# Mutating a minibinder against NadR

The target is the transcription repressor NadR from a Clostridiaceae bacterium, possibly a single domain of the protein. Its binding site comprises β-strands, the helices and loops beside them, and a helical patch toward the N-terminus.

Target sequence: MDNGSRRIKIMEILRNRIEPISGSDLARELGVSRQVIVQDIAFLRASGESVLSTGKGYLPGELSQDGFSRVVFVRHRADEIRDELYTIVDFGGRIQDVFVIHPVYGKISAELSVRNRKDADCFLRDIHNKKTKPLLELTGAVHAHTITAESQESLDAIVEALKDRGYLSE

The 83-residue binder has a short strand and two helices.

Starting sequence: GNPHRNIAEFPAEALLPEFRPRFREMMRRVRELEREYREVMRRGGSAADARRARELSEEIRRSRPGSLYFLADALAEQERRNQ

Backbone model:
Amino acid sequence: MDNGSRRIKIMEILRNRIEPISGSDLARELGVSRQVIVQDIAFLRASGESVLSTGKGYLPGELSQDGFSRVVFVRHRADEIRDELYTIVDFGGRIQDVFVIHPVYGKISAELSVRNRKDADCFLRDIHNKKTKPLLELTGAVHAHTITAESQESLDAIVEALKDRGYLSE
Amino acid sequence: GNPHRNIAEFPAEALLPEFRPRFREMMRRVRELEREYREVMRRGGSAADARRARELSEEIRRSRPGSLYFLADALAEQERRNQ
């Protein structure tokens, strides 16, 4: 396995787990020495990947905070995206992805990291870039987010706030 | 159950013809960035390599969600036309 495949595989392994994995277990699974894993993790961190070290091994940074999660299905106009994102983060939510369910192709997703209004503003600026601009002229499409929060109360409040604004699809 | 796909794996042919050119263009750019990212991850070891990988990762991260919103809109329009 070359360096590129191994480094990408490390992140896949970390992201598909809920518990830490030790450097020794990663080394065994990937067929390399523990020192190679340490070097790969250092490179991944330097490249901007969020990888946490714990006493029991490695975790992805976005999954290091234990919390509650919920999937919400939403529909709204393109000019309502800001209010949707602000509502979620203002009630203590963090947005992990955006996805749609296709009857033939299943779940089609993209990672999205919105933890606060600053992140939401950066995302909105990016989607207004001509190269990444969505079909903002169409009336709302149903899509979904995986949201995490520190408590079930926060998740319940987020869902109620989205409902009150008419953004929930269900 | 249902298959799970990254947006770059969604076939443009599943869209109405009018949406295909833009979707293909968006996916071509994402795939081009991903290819460069994999190459840097393959050969990289320097601080400059790590900076380039971070830049590519950020560009990919910014490009995929917008493409997903485009896909959602295109699929919703197809649904409306089938009604």

All structures and effects on binding described here come from computation, and none has been measured. Each mutant is made from and compared with the parent, the best design so far, and its mutations are kept only if it becomes the new parent. Residues belong to the binder unless assigned to the target.

## Mutant 1: H4N, S57R, D73E

His4, in the strand, touches target Lys107 and hydrogen-bonds to target Ser109. In the second helix, Ser57 grazes target Glu49 and Asp73 contacts target Leu135. Predicted binding is essentially unchanged, so the parent stays. Asn4 loses the hydrogen bond, Arg57 forms a salt bridge with target Glu49, and Glu73 bonds to the backbone of target Leu136. Gains and losses may cancel.

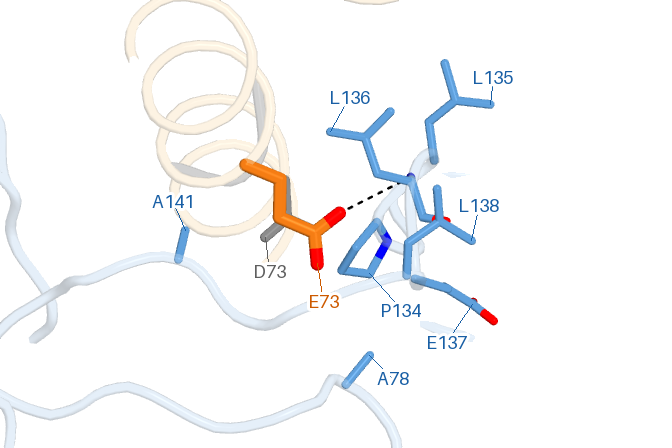
D73E near target Leu135 and Leu136, with the old side chain gray, the new one orange and target residues blue. Dashes in these pictures mark polar contacts in a single prediction; the discussion ignores those that don't recur across predictions.

## Mutant 2: R54A, R61M, D73E

Along the second helix, Arg54 meets target Ser47 and Gly48, Arg61 brushes target Glu111, and Asp73 touches target Leu135. The mutant outperforms in silico and becomes the parent. Ala54 still touches target Ser47, Met61 makes only light contact, and Glu73 reaches target Leu136, Leu138 and Ala141. Shedding two bulky, charged arginines may ease the helix's fit, although no mutation is isolated.

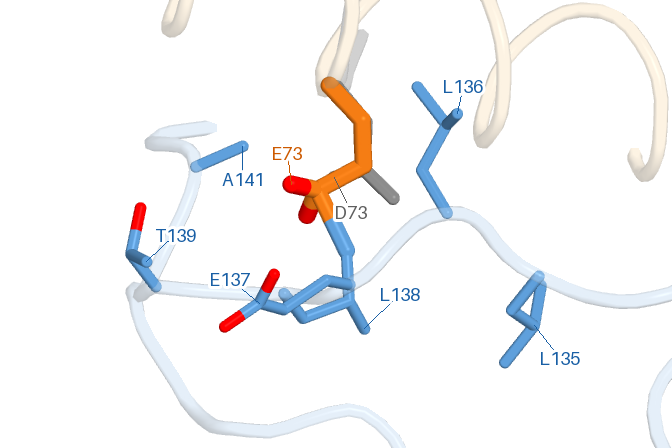
D73E beside target Leu136, Leu138 and Ala141.

## Mutant 3: A54E, R64Y, Y69V

Ala54 touches target Ser47, Arg64 touches target Ala110, and Tyr69 nestles among target Ile81, Val98, Phe123 and His143. The combination is predicted to be severely damaging, and no reliable complex emerges. Valine may be too short to fill the tyrosine's largely hydrophobic pocket.

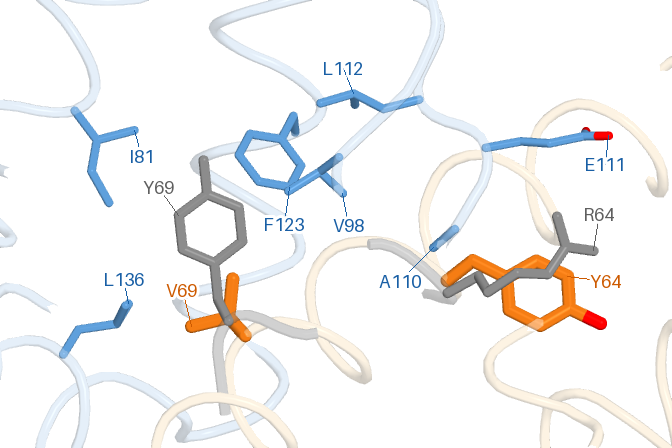
Y69V and R64Y with target Ile81, Val98, Ala110 and Phe123.

## Mutant 4: M41D, R62F, L75H

Met41, in the first helix, rests against target Arg7 and Phe43. Arg62 forms a salt bridge with target Asp126, and Leu75 contacts target His102. Predicted binding is greatly reduced. Asp41 pairs with target Arg7 but leaves target Phe43, Phe62 keeps its packing without the salt bridge, and His75 shifts to target Pro103. The new ion pair apparently cannot repay these losses.

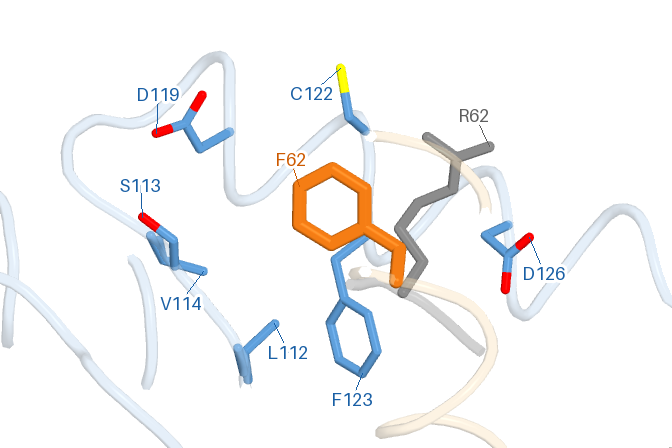
R62F among target Leu112, Cys122, Phe123 and Asp126.

## Mutant 5: R22K, A50I, L75I

Arg22, in the first helix, bonds to the backbone of target Pro134. Ala50 sits against target Phe43, Ala46 and Ser47, and Leu75 against target His102. This mutant is expected to be a weaker binder. Lys22 switches to the backbone of target Lys131, Ile50 loses target Phe43, and Ile75 keeps its contact. β-branched isoleucine may suit these helical positions poorly.

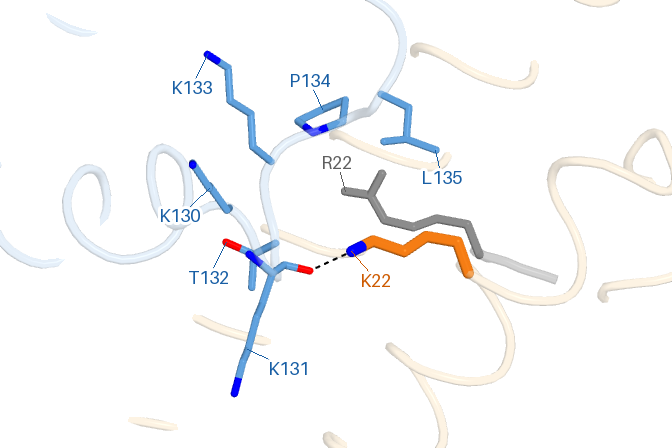
R22K beside target Lys131 and Pro134.

## Mutant 6: V40F, A50E

Val40, in the first helix, grazes target Phe43, which Ala50 also contacts. The pair underperforms in silico. Phe40 finds no lasting partner, and Glu50 only skims target Phe43, Ala46 and Ser47. Added bulk or charge may loosen the fit against this uncharged patch.

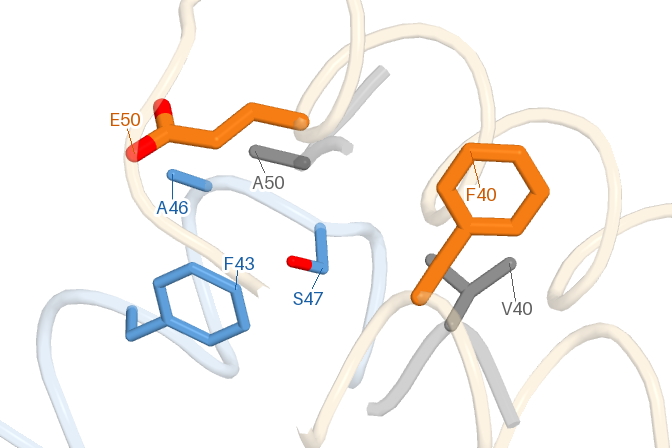
A50E and V40F with target Phe43, Ala46 and Ser47.

## Mutant 7: R62Q, L68I, R80K

Arg62 pairs with target Asp126, Leu68 lies across the target strands at Val98, Phe99 and Ile108 to Ala110, and Arg80 has no stable partner. Predicted binding is sharply reduced. Ile68 keeps the same neighbors and Lys80 stays free, but Gln62 loses the salt bridge and contact with target Cys122 and Phe123. R62Q is thus the likeliest cause, though isoleucine's shape could contribute.

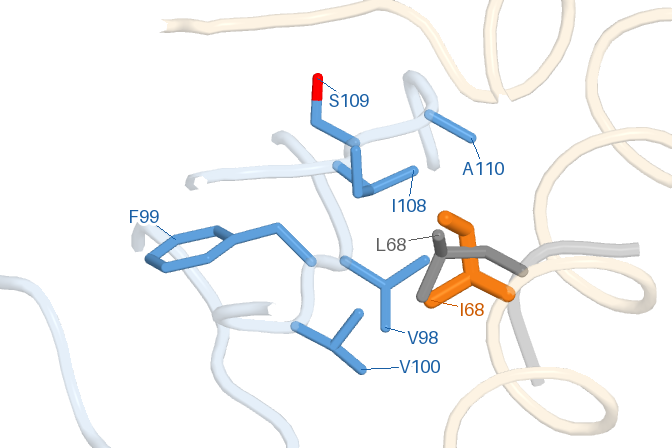
L68I against target Val98, Phe99 and Ile108.

## Mutant 8: Y37Q, L71A, A76E

Tyr37 brushes target Glu49, while Leu71 and Ala76 make nonpolar contacts with target Ile108 and Ala141, respectively. The mutant is expected to be a far weaker binder and cannot be placed with confidence. Trimming one hydrophobic contact and putting charge into another may unseat the second helix.

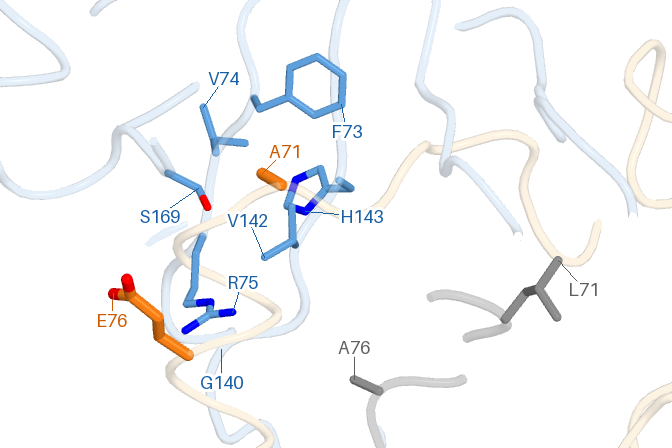
A76E and L71A, overlaid on the parent's pose, near target Gly140, Val142 and His143.

## Mutant 9: P11S, R38Y, A72D

Pro11, in a loop, touches target Tyr105. Arg38 lightly contacts target Gly4 and Ile8, as Ala72 does target Val100, Ala141 and Val142. These mutations are predicted to be highly damaging, leaving the bound arrangement uncertain. Placing Asp72 in nonpolar surroundings is a plausible cause.

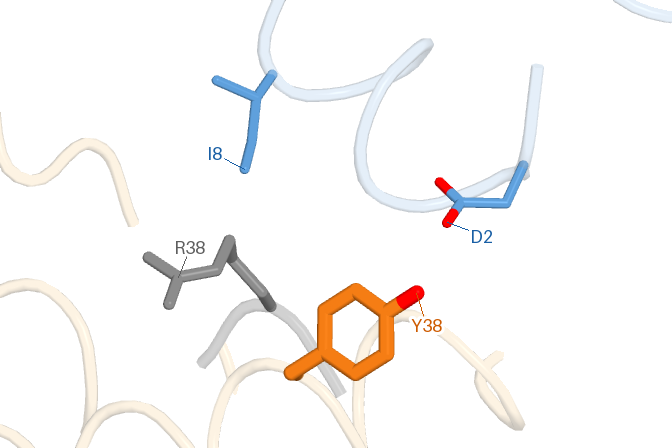
R38Y, overlaid on the parent's pose, near target Asp2 and Ile8.

## Mutant 10: A14S, L75K

Ala14 and Leu75 meet the same target loop, at Tyr105 and His102, respectively. The mutant underperforms badly in silico and yields no dependable pose. Both mutations add polarity where the loop may prefer nonpolar partners.

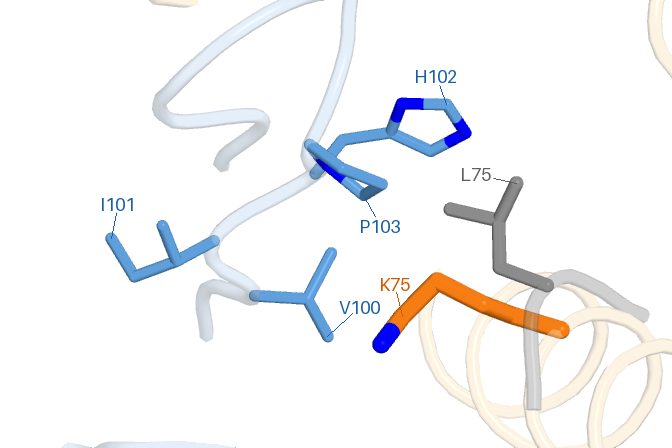
L75K near target Val100, His102 and Pro103.

## Mutant 11: M41F, A54I, L75M

Met41 engages target Gly4, Arg7 and Phe43, Ala54 touches target Ser47, and Leu75 touches target His102. Predicted binding is much reduced. Met75 keeps its contact and adds target Val100, but Phe41 and Ile54 both disengage. The target's helical patch probably accommodates these bulkier shapes poorly.

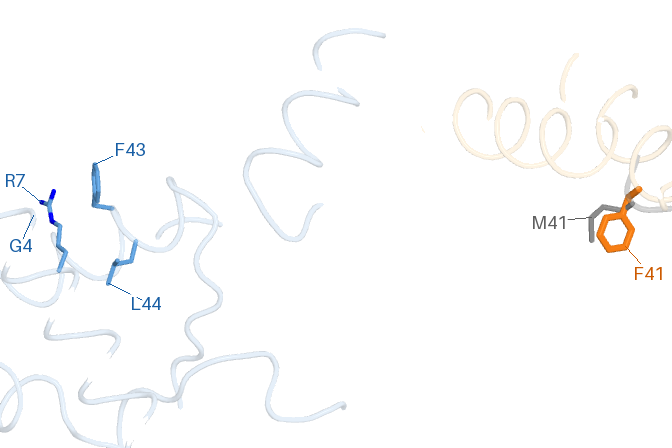
M41F with target Gly4, Arg7 and Phe43.

## Mutant 12: S57R, P65A

Ser57 has no consistent partner, while Pro65 rests on target Leu112 and Phe123. Predicted binding is improved, and this mutant becomes the parent. Arg57 forms a salt bridge with target Glu49 and bonds to the backbone of target Ser47. Ala65 retains proline's contacts, and Met61 settles against target Leu112 and Ser113. Because S57R brings no net gain in mutant 1, removing a proline from the helix may matter, alone or together with the salt bridge.

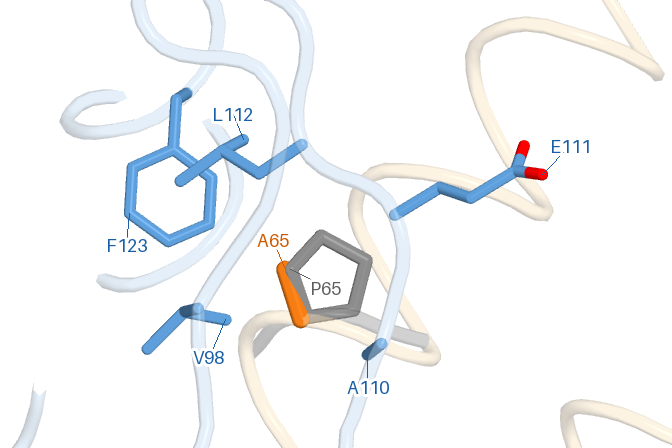
P65A against target Leu112 and Phe123.

## Mutant 13: S63A, L68P, E73P

Ser63 hydrogen-bonds to target Lys130, Leu68 covers the target strands, and Glu73 bonds to the backbone of target Leu135 and Leu136. The set is predicted to be very damaging, with no trustworthy complex. Proline lacks the amide hydrogen needed within a helix, so these two probably disrupt the second helix.

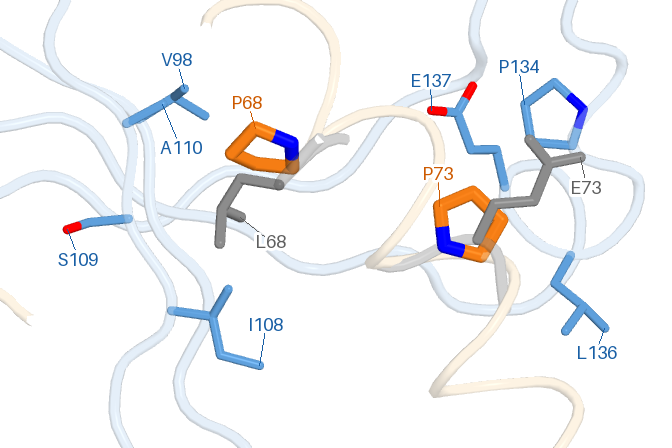
L68P and E73P with target Val98, Ile108 and Leu136.

## Mutant 14: G44A, Y69Q, F70I

Gly44, between the helices, bonds through its backbone to target Arg7. Tyr69 occupies its pocket, and Phe70 skims target Pro134. A weaker binder is expected. Ala44 loses the bond, Gln69 loses target Ile81 and Val98, and Ile70 meets target Lys130 and Lys131. Polar glutamine is probably a poor substitute for the aromatic ring.

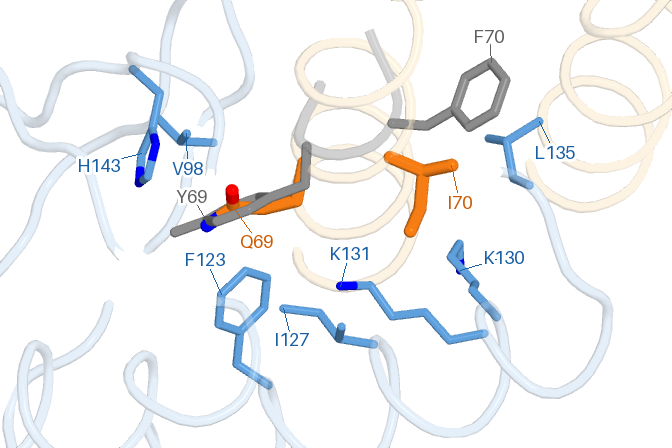
Y69Q and F70I near target Val98, Phe123, Lys130 and His143.

## Mutant 15: F19L, Y69F, E73D

Phe19 and Glu73 both contact target Leu135, and Tyr69 sits in its pocket. The mutations are predicted to be tolerated, and the parent stays. Leu19 makes lighter contact, Asp73 remains against the loop without the hydrogen bonds, and Phe69 retains target Val98, Phe123 and His143. The ring at position 69 appears to matter more than its hydroxyl.

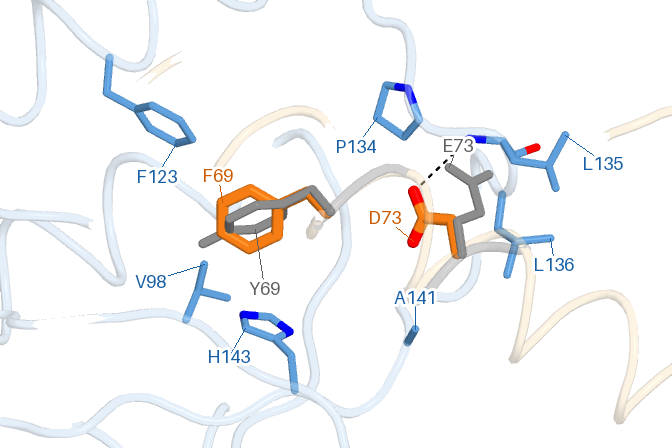
Y69F and E73D with target Val98, Phe123, Leu135 and His143.

## Mutant 16: H4V, L68V, E73D

His4 contacts target Lys107 and Ser109, Leu68 spans the target strands, and Glu73 bonds to target Leu135 and Leu136. Predicted binding is about unchanged, and the parent is retained. Val4 loses its hydrogen bond, Val68 loses only target Ile108, and Asp73 still bonds to target Leu136. Tolerance of β-branched Val68 strengthens the suspicion of R62Q in mutant 7.

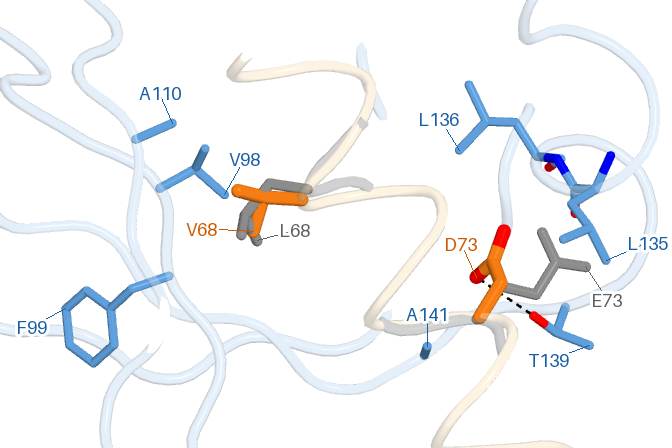
L68V and E73D with target Val98, Phe99 and Leu136.

## Mutant 17: I7V, A50N, R64K

Ile7 shares a backbone hydrogen bond with target Ser109, Ala50 meets target Phe43, Ala46 and Ser47, and Arg64 grazes target Ala110. The combination is predicted to be advantageous and becomes the parent. Val7 keeps the bond, Asn50 loses target Phe43, and Lys64 remains peripheral. Elsewhere, Tyr37 bonds to target Glu49 and Met41 regains target Phe43, but Gly44 releases target Arg7. These mixed changes do not clearly explain the gain.

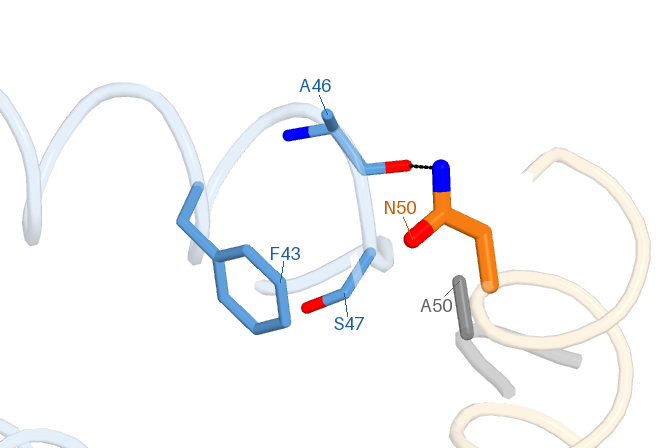
A50N beside target Phe43, Ala46 and Ser47.

## Mutant 18: V7A, R42Y, E73Y

Val7 bonds to target Ser109, Arg42 brushes the target's N-terminus, and Glu73 touches target Leu136. The mutant underperforms in silico. Tyr42 meets target Asp2, and Tyr73 bonds to the backbone of target His76 to Ala78. However, Ala7 and Pro3 lose their backbone bonds to target Ser109 and Lys107, respectively. Frayed strand pairing may outweigh the added contacts.

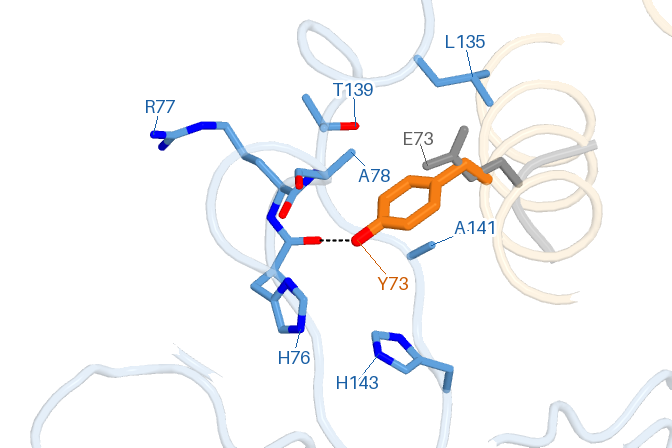
E73Y near target His76, Arg77 and Ala78.

## The resulting design

Mutant 17 is the best design and is expected to be a far stronger binder than the start. It carries I7V, A50N, R54A, S57R, R61M, R64K, P65A and D73E, and its interface is predicted with confidence.

Final sequence: GNPHRNVAEFPAEALLPEFRPRFREMMRRVRELEREYREVMRRGGSAADNRRAAELREEIMRSKAGSLYFLAEALAEQERRNQ

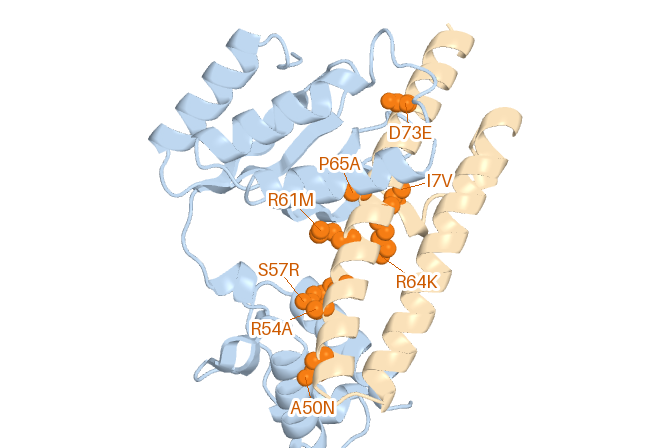
The final complex, with the target pale blue, the binder pale orange and side chains that differ from the start as orange spheres.

## What NadR wants from a binder

Because the mutations come in groups, preferences at single positions are inferences. The predictions favor backbone pairing of binder residues 3 to 7 with target Lys107 and Ser109, alongside an unbroken second helix with a nonpolar face. That face carries alanine at 65, leucine or valine at 68 and an aromatic ring at 69, supported by Met61, Leu71, Leu75 and Ala76.

Around this core, they favor Arg62 opposite target Asp126, Arg57 opposite target Glu49, and either acidic residue at 73. At the target's helical patch, the preferred binder residues are Met41, Ala54 and a compact alanine or asparagine at 50. The predictions disfavor prolines within the second helix, charge at 72, 75 or 76, bulky replacements facing the helical patch, and loss of Met41, Arg62 or the ring at 69.